# Antibody variants against ribosomal protein bL12

A lysine held among acidic antibody side chains, with a glutamate as its own next neighbour, is the most distinctive residue of this site on large ribosomal subunit protein bL12. The binder is an antibody Fv.

Target sequence: MADLKQFAEQLVNLTVKEVNELATILKDEYGIEPAAAAVVVAAGGGDGAAEEAQTEFTVVLKDAGASKLAVVKLVKELTGLGLKEAKDVVDGAPSNVKEGVSKEEAEGLKKSLEEAGATVELK

Starting design: VH: QVQLVQSGAEVKKPGASVKVSCKASGYTFIDYYMHWVRQAPGQGLEWMGYIDPETGTTKYNEKFKGKATMTSDTSASTAYMELSSLRSDDTAVYYCARESEDTGALDYWGQGTTVTVSS VL: DIVMTQSPSTLSASVGDRVTITCKASQSIDDDLAWYQQKPGKAPKLLISDANKLQSGVPSRFSGSGSGTEFTLTISSLQPDDFATYFCQQTDTSVSTFGQGTKLEIK

Folding the sequences together gives this model.
């Protein structure tokens, strides 16, 4: 609706403390919690301190789909590989497109490849 | 028969721009990346970048970002490279060259376009 | 960027000689190397791709070898037509680079 810009302006003007309080309200009243909030428990190995959030991801091309050439070109552009190397990655699916990348980069790569028709998995 | 035919030699003043063309024939233009390569007088080859004629996607050597602009016209099977704000050290022969589908090497080259920038 | 370094810069040789030109990459490029021949006033001509794959129509006296970071172009018995400048190019990454060239001159 037309009020989204107004809401966005209110959000960017919050202090760090106010953002933390909003996060608590979202969790307590609506069950909304960012996955990253669980990361702080890694240190001691306390009971139920389960797994730290994964920080490095591998983008795995499972299948190129119907538009193989488009996926090859996209792999080339997203990875910086030469065309021959990109074709080898696609022809060798399931294959690693990129390793050791952040969650944000991995999700961006996955989205781009899926938009070209590929099937992609993050490990 | 694959053929790349470039536009003729150009003489320009500093500060001008030039647009070099490269007309392709004998193959499916949009299936192959087109590269541009510079050779200053008496010097080696410098890779400038490429364009994917199918999508318009480009990649530039950092040295030529802001200097070179690569485009193509798929209906005319023609690649273009525009050089802006020409300086005397932009004097060179400029080649277009097609990337091989199998190996990534540049298997066919245009005849080259000499651009001379002089005051 | 991957730096390609050729040696020697200039090579003098006689017809019938065996000549070798070396190209070194600043990091591994597997076998993704091409060799080009250029004569004065002419466009470069592809001789070899993928380090050792001879392009159609190129005489068999030309051969390439190497992988990783060090590559060679060999002309087994030099002919008059072979006096030219030779360039290597890495094709391993989207940002491509050429060696600085080796001028092969008649002794």
């Amino acid at each position: 609706m037309a009020d989204l810009k107004q809401f966005a302006e209110q959000l960017v003007n919050l202090t760090v403390k106010e953002v933390n309080e909003l996060a608590t309200i979202l969790k307590d009243e609506y069950g909304i919690e960012p996955a990253a909030a669980a990361v702080v428990v890694a240190a001691g190995g306390g009971d139920g301190a389960a797994e730290e959030a994964q920080t490095e991801f591998t983008v795995v091309l499972k299948d190129a789909g119907a538009s193989k050439l488009a996926v090859v070109k996209l792999v080339k552009e997203l990875t910086g590989l030469g065309l021959k190397e990109a074709k080898d990655v696609v022809d060798g699916a399931p294959s690693n497109v990129k390793e050791g990348v952040s969650k944000e980069e991995a999700e961006g790569l996955k989205k781009s490849l899926e938009e070209a028709g590929a099937t992609v998995e993050l490990k | 028969q694959v053929q790349l035919v470039q536009s003729g030699a150009e003489v320009k003043k500093p500060g001008a721009s030039v647009k070099v063309s490269c007309k392709a024939s004998g193959y499916t233009f949009i299936d192959y990346y087109m590269h541009w390569v510079r050779q200053a007088p008496g010097q080696g080859l410098e890779w400038m970048g490429y364009i994917d004629p199918e999508t318009g996607t480009t990649k530039y050597n950092e040295k030529f970002k802001g200097k070179a602009t690569m485009t193509s016209d798929t209906s005319a099977s023609t690649a273009y490279m525009e050089l802006s704000s020409l300086r005397s050290d932009d004097t060179a022969v400029y080649y277009c060259a097609r990337e091989s589908e199998d190996t990534g090497a540049l298997d066919y080259w245009g005849q080259g376009t000499t651009v001379t920038v002089s005051s | 960027d991957i730096v390609m370094t050729q040696s020697p810069s200039t090579l003098s040789a006689s017809v019938g000689d065996r000549v070798t030109i070396t190209c070194k990459a600043s990091q591994s490029i597997d076998d993704d190397l091409a060799w080009y021949q250029q004569k004065p006033g002419k466009a470069p001509k592809l001789l070899i791709s993928d380090a050792n794959k001879l392009q159609s129509g190129v005489p068999s006296r030309f051969s390439g070898s190497g992988s990783g970071t060090e590559f060679t172009l060999t002309i087994s018995s030099l002919q008059p037509d072979d006096f030219a400048t030779y360039f290597c190019q890495q094709t391993d990454t989207s940002v491509s680079t050429f060696g600085q060239g080796t001028k092969l001159e008649i002794k």

Every structure and binding outcome here is computed, not measured. Binder residues are marked VH or VL, all others belong to the target, and numbering is sequential along each chain.

That lysine is Lys84. A loop of Gly80, Leu81 and Gly82 links its helix to another bearing Leu69, Lys73, Lys76 and Glu77. Each mutant is made from, and compared with, the best design so far, called the incumbent.

## VH Asp52Leu

VH Asp52, in CDR-H2, lies against Lys73 and forms a salt bridge with it. The mutant is predicted to bind more weakly and is dropped. No reliable pose emerges, but leucine cannot pair with the lysine's charge, a likely cost.

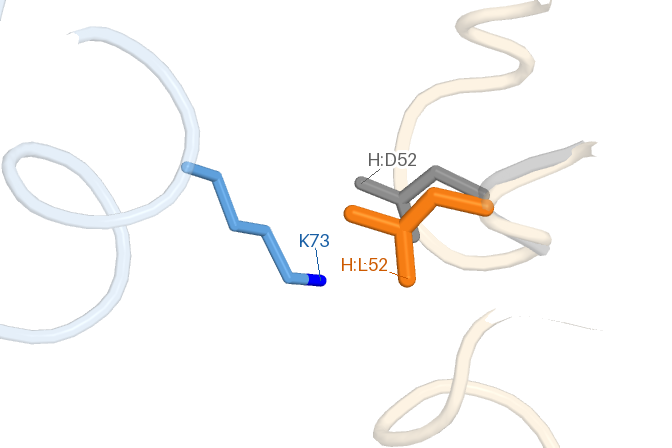
VH Asp52Leu overlaid on the incumbent's pose near Lys73, with the old side chain gray, the new one orange and target residues blue. Here and below, any dashes link polar atoms that lie close in one sampled model; the text follows the consensus of the predictions, so the two can differ.

## VL Thr93Leu

In CDR-L3, VL Thr93 only grazes the Gly80 to Gly82 loop. The modelled interaction gets weaker, so threonine stays. The mutant's placement is uncertain, though a larger side chain may crowd this close approach of backbones.

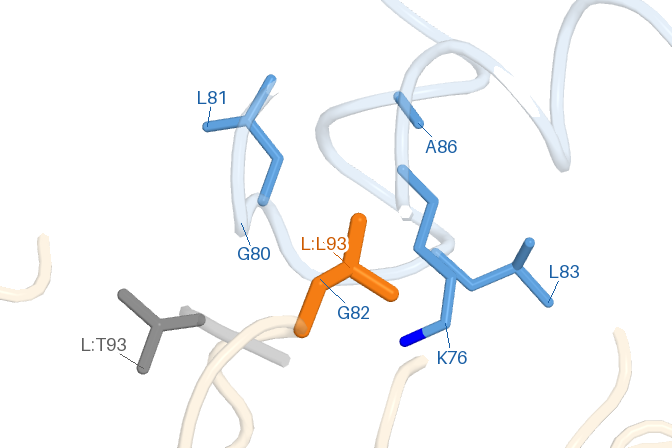
VL Thr93Leu superimposed on the incumbent's pose beside Gly80, Leu81 and Gly82.

## VH Tyr33Gln / VL Asp92Tyr

VH Tyr33, in CDR-H1, rests on Lys76 and Leu83. VL Asp92, in CDR-L3, shares a backbone hydrogen bond with Gly82 and sits near the similarly charged Glu85. Together the mutations are predicted to be damaging, and neither is kept. Lost aromatic packing could be responsible, but there is no dependable structure and the effects are not separated.

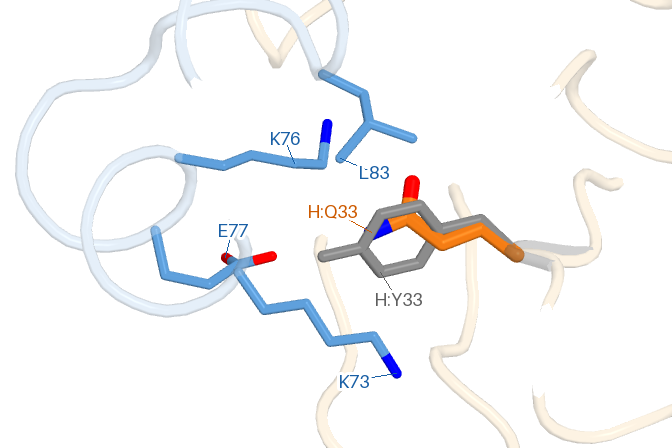
VH Tyr33Gln overlaid on the incumbent's pose among Lys73, Lys76, Glu77 and Leu83.

## VH Lys59Arg / VL Asp50Gln

VH Lys59, in CDR-H2, hardly reaches Glu77, whereas VL Asp50, in CDR-L2, meets Lys84 through packing and a salt bridge. Weaker binding is predicted, and the incumbent stands. The geometry is unresolved. Losing the salt bridge is a plausible cause, although the arginine may contribute.

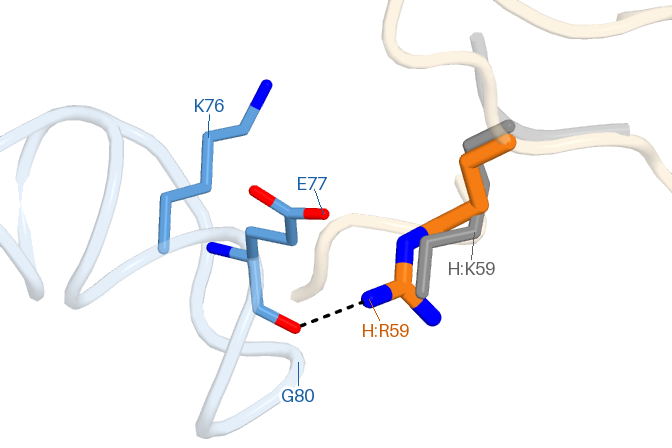
VH Lys59Arg with Lys76, Glu77 and Gly80.

## VL Asp50Ile

Here the same partner of Lys84 changes alone, to a branched hydrocarbon. Isoleucine is predicted to be damaging and is set aside. Although no trustworthy pose results, both neutral replacements fit the idea that Lys84 favors a carboxylate here.

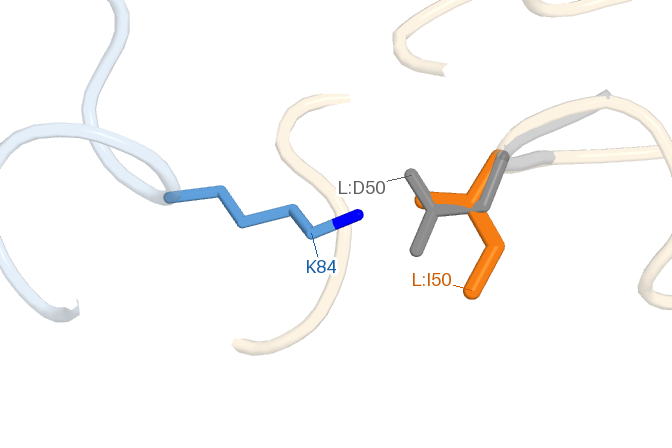
VL Asp50Ile placed on the incumbent's pose next to Lys84.

## VL Asp92Ser / VL Thr93Trp

VL Asp92 bonds to the Gly82 backbone, and VL Thr93 skims the same loop. This mutant is predicted to bind more weakly and goes no further. Its contacts cannot be assigned. Tryptophan may be too bulky, as suspected for leucine, but the serine is not tested alone.

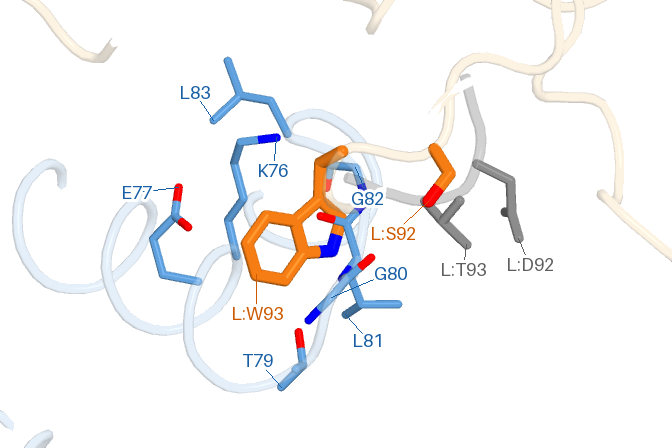
VL Asp92Ser / VL Thr93Trp overlaid on the incumbent's pose along Gly80, Leu81 and Gly82.

## VL Ser94Lys

VL Ser94, in CDR-L3, nestles against Gly80 and hydrogen bonds to Lys76 and the backbones of Gly80 and Leu81. With lysine the modelled interaction weakens, so serine remains. No pose is convincing, but a long cation probably fits poorly here and may repel Lys76.

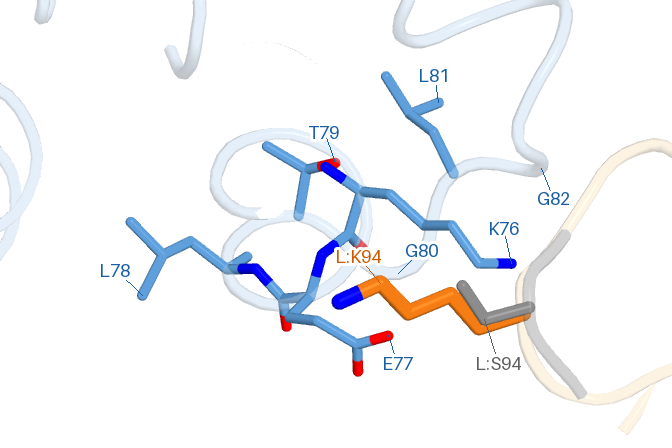
VL Ser94Lys superimposed on the incumbent's pose near Lys76, Gly80 and Leu81.

## VH Tyr33Asp

An acid replaces the ring that lies on Lys76 and Leu83. The mutation is predicted to be tolerated, with binding about level, and the incumbent keeps its place. VH Asp33 forms a salt bridge with Lys76 and VH Asp31 gains packing against Leu69, while VH Tyr50 loses its hydrogen bond and packing with Glu77. These changes appear to cancel. The earlier glutamine could not have offered a compensating charge pair.

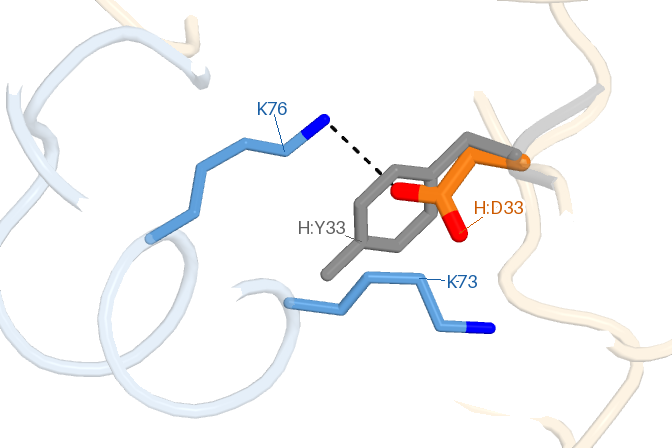
VH Tyr33Asp near Lys73 and Lys76, with the incumbent laid onto the mutant's pose.

## VH Thr103Ile

VH Thr103, in CDR-H3, makes only glancing contact with Lys84. Predicted binding is weaker with isoleucine, which is not retained. The mutant has no settled pose, and so faint an original contact does not explain the loss.

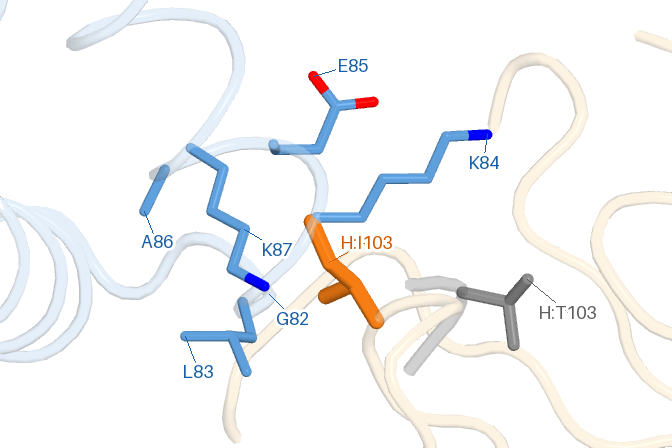
VH Thr103Ile placed on the incumbent's pose near Leu83, Lys84 and Lys87.

## VH Glu101Leu

VH Glu101, also in CDR-H3, has a backbone hydrogen bond with Lys87. The mutant is predicted to bind far more tightly and becomes the incumbent. The leucine brushes Leu69, Leu83 and Lys87, and VH Asp31 now settles against Leu69. A nonpolar side chain may suit these target leucines better than a carboxylate, which is costly to strip of water. Such light contacts, however, do not fully explain so large a gain.

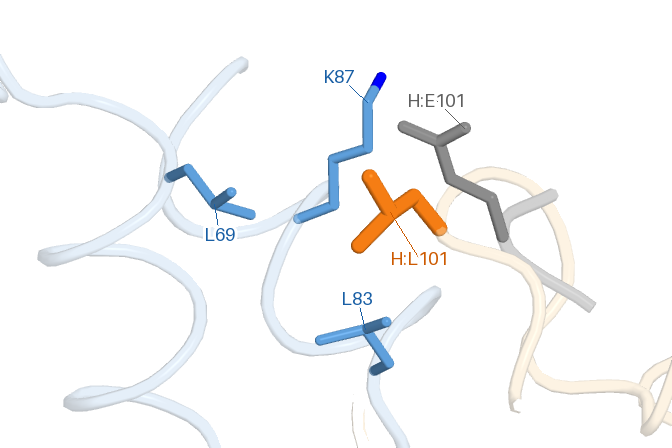
VH Glu101Leu with Leu69, Leu83 and Lys87.

## VL Ser94Thr

In the new incumbent, VL Ser94 sits against Gly80 and hydrogen bonds to its backbone. Threonine adds just a methyl group. The modelled interaction gets much weaker, and serine is kept. Threonine preserves those contacts and adds a hydrogen bond to the Leu81 backbone, so the contacts leave the result unexplained. Its branching might strain a tight fit.

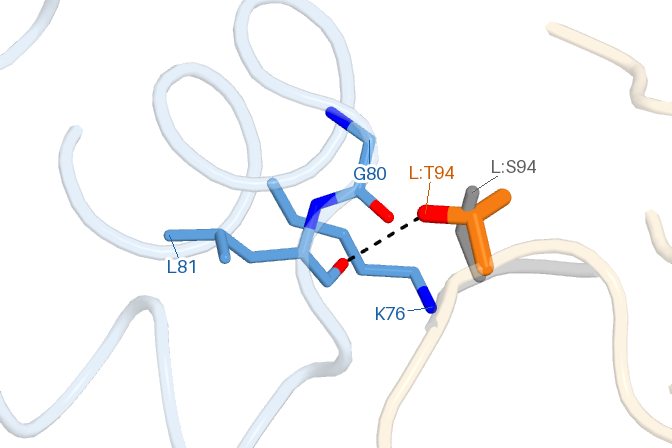
VL Ser94Thr beside Lys76, Gly80 and Leu81.

## VH Asp31Ala / VL Ser94Thr

VH Asp31, in CDR-H1, leans on Leu69, while VL Ser94 holds Gly80. The pair is predicted to be severely damaging and is discarded. No credible pose is obtained. Threonine alone causes a large loss, so the alanine's effect is unclear, beyond providing no rescue.

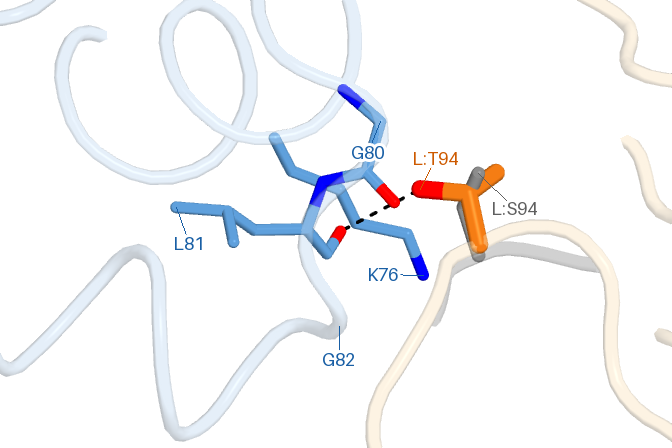
VL Ser94Thr in the double mutant, with Lys76, Gly80, Leu81 and Gly82.

## VH Asp52Ala / VL Asp92Lys

VH Asp52 pairs with Lys73, and VL Asp92 bonds to Gly82 close to Glu85. Far weaker binding is predicted, leaving the incumbent unchanged. The complex cannot be placed with confidence. Lysine should complement Glu85, which makes the missing Lys73 salt bridge the likelier cause.

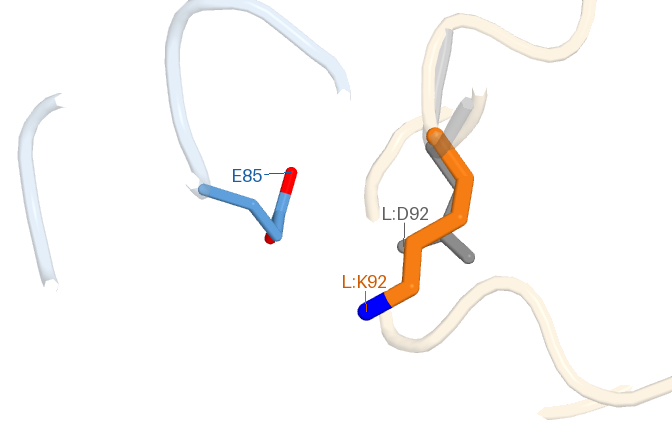
VL Asp92Lys overlaid on the incumbent's pose beside Glu85.

## VH Asp52Ala / VL Asp92Tyr

Alanine again replaces the partner of Lys73, while the aspartate near Glu85 becomes tyrosine. The mutant is predicted to bind much more weakly and is rejected. It too lacks a reliable structure. Every mutant without VH Asp52 loses ground, suggesting that its charge matters.

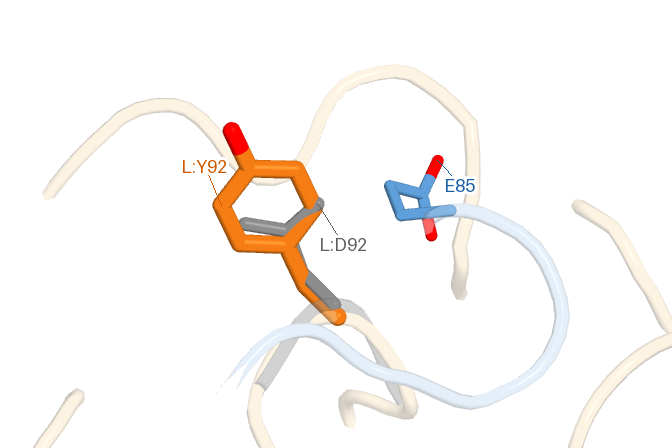
VL Asp92Tyr superimposed on the incumbent's pose beside Glu85.

## VL Asp30Asn / VL Asp92Tyr

VL Asp30, in CDR-L1, has no persistent target contact, and VL Asp92 bonds to Gly82 with its charge near Glu85. The modelled interaction gets stronger, and both mutations join VH Leu101 in the incumbent. VL Asn30 hydrogen bonds to Glu85, while VL Tyr92 lies against that glutamate and retains the Gly82 backbone bond.

Reduced repulsion and the new contacts probably help, though neither mutation can be credited alone. The result also suggests that the earlier VL Tyr92 mutants suffered from their VH changes.

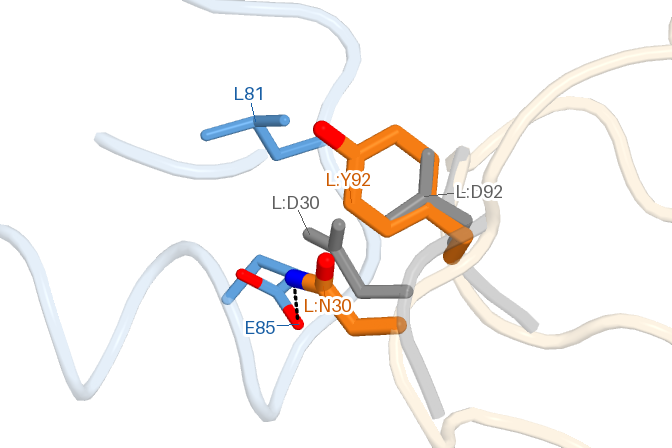
VL Asp30Asn / VL Asp92Tyr with Leu81 and Glu85.

## VL Thr91Pro / VL Tyr92Lys

VL Thr91, in CDR-L3, just reaches Gly82, and VL Tyr92 contacts Gly82 and Glu85. Predicted binding is essentially unchanged, so the incumbent stays. Proline lightly touches Gly82 and Leu83, and lysine preserves the backbone bond and the packing against Glu85.

Elsewhere, VH Tyr33 gains packing with Leu83. VL Ser94 trades packing against Lys76 and a hydrogen bond to the Gly80 backbone for hydrogen bonds to Lys76 and the Leu81 backbone. VL position 92 seems to accept different side chains, perhaps because its bond to Gly82 uses only the main chain.

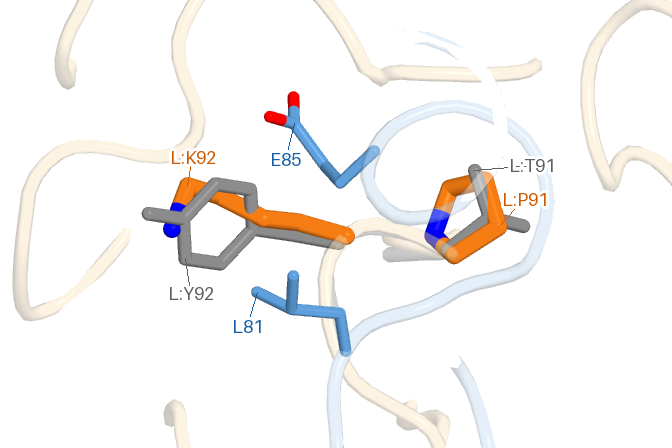
VL Thr91Pro / VL Tyr92Lys with Leu81 and Glu85.

## VH Glu101Leu / VL Asp30Asn / VL Asp92Tyr

The best design overall carries these mutations and is predicted to bind far more tightly than the start, with a confidently modelled interface.

Final design: VH: QVQLVQSGAEVKKPGASVKVSCKASGYTFIDYYMHWVRQAPGQGLEWMGYIDPETGTTKYNEKFKGKATMTSDTSASTAYMELSSLRSDDTAVYYCARESLDTGALDYWGQGTTVTVSS VL: DIVMTQSPSTLSASVGDRVTITCKASQSINDDLAWYQQKPGKAPKLLISDANKLQSGVPSRFSGSGSGTEFTLTISSLQPDDFATYFCQQTYTSVSTFGQGTKLEIK

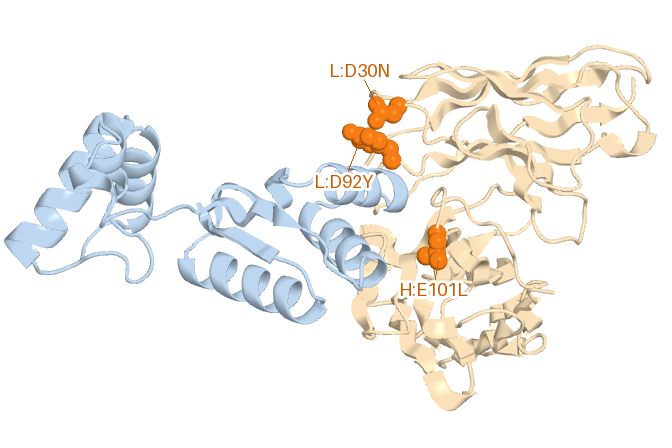
The whole final complex, with the target pale blue, the binder pale orange and side chains that differ from the start as orange spheres.

## What bL12 wants from a binder

The predictions favor acids facing the target's lysines. VH Asp52 and VH Glu54 pair with Lys73, VH Glu99 with Lys76, and VL Asp31, VL Asp32 and VL Asp50 with Lys84. Of these, only VH Asp52 and VL Asp50 are tested, and both are best left charged. VH Tyr33 and VH Tyr50 add packing and hydrogen bonds around Lys76 and Glu77, although aspartate is tolerated at VH 33.

Elsewhere the predictions favor less negative charge: leucine at VH 101 near Leu69 and, beside Glu85, asparagine at VL 30 together with a side chain that can pack, such as tyrosine, at VL 92.

The target's glycine loop is held largely through backbone hydrogen bonds from VL 92 and VL Ser94, and it appears to leave little room. The modelled results argue against enlarging VL Ser94, even to threonine, and against larger nonpolar residues at VL Thr93 or VH Thr103.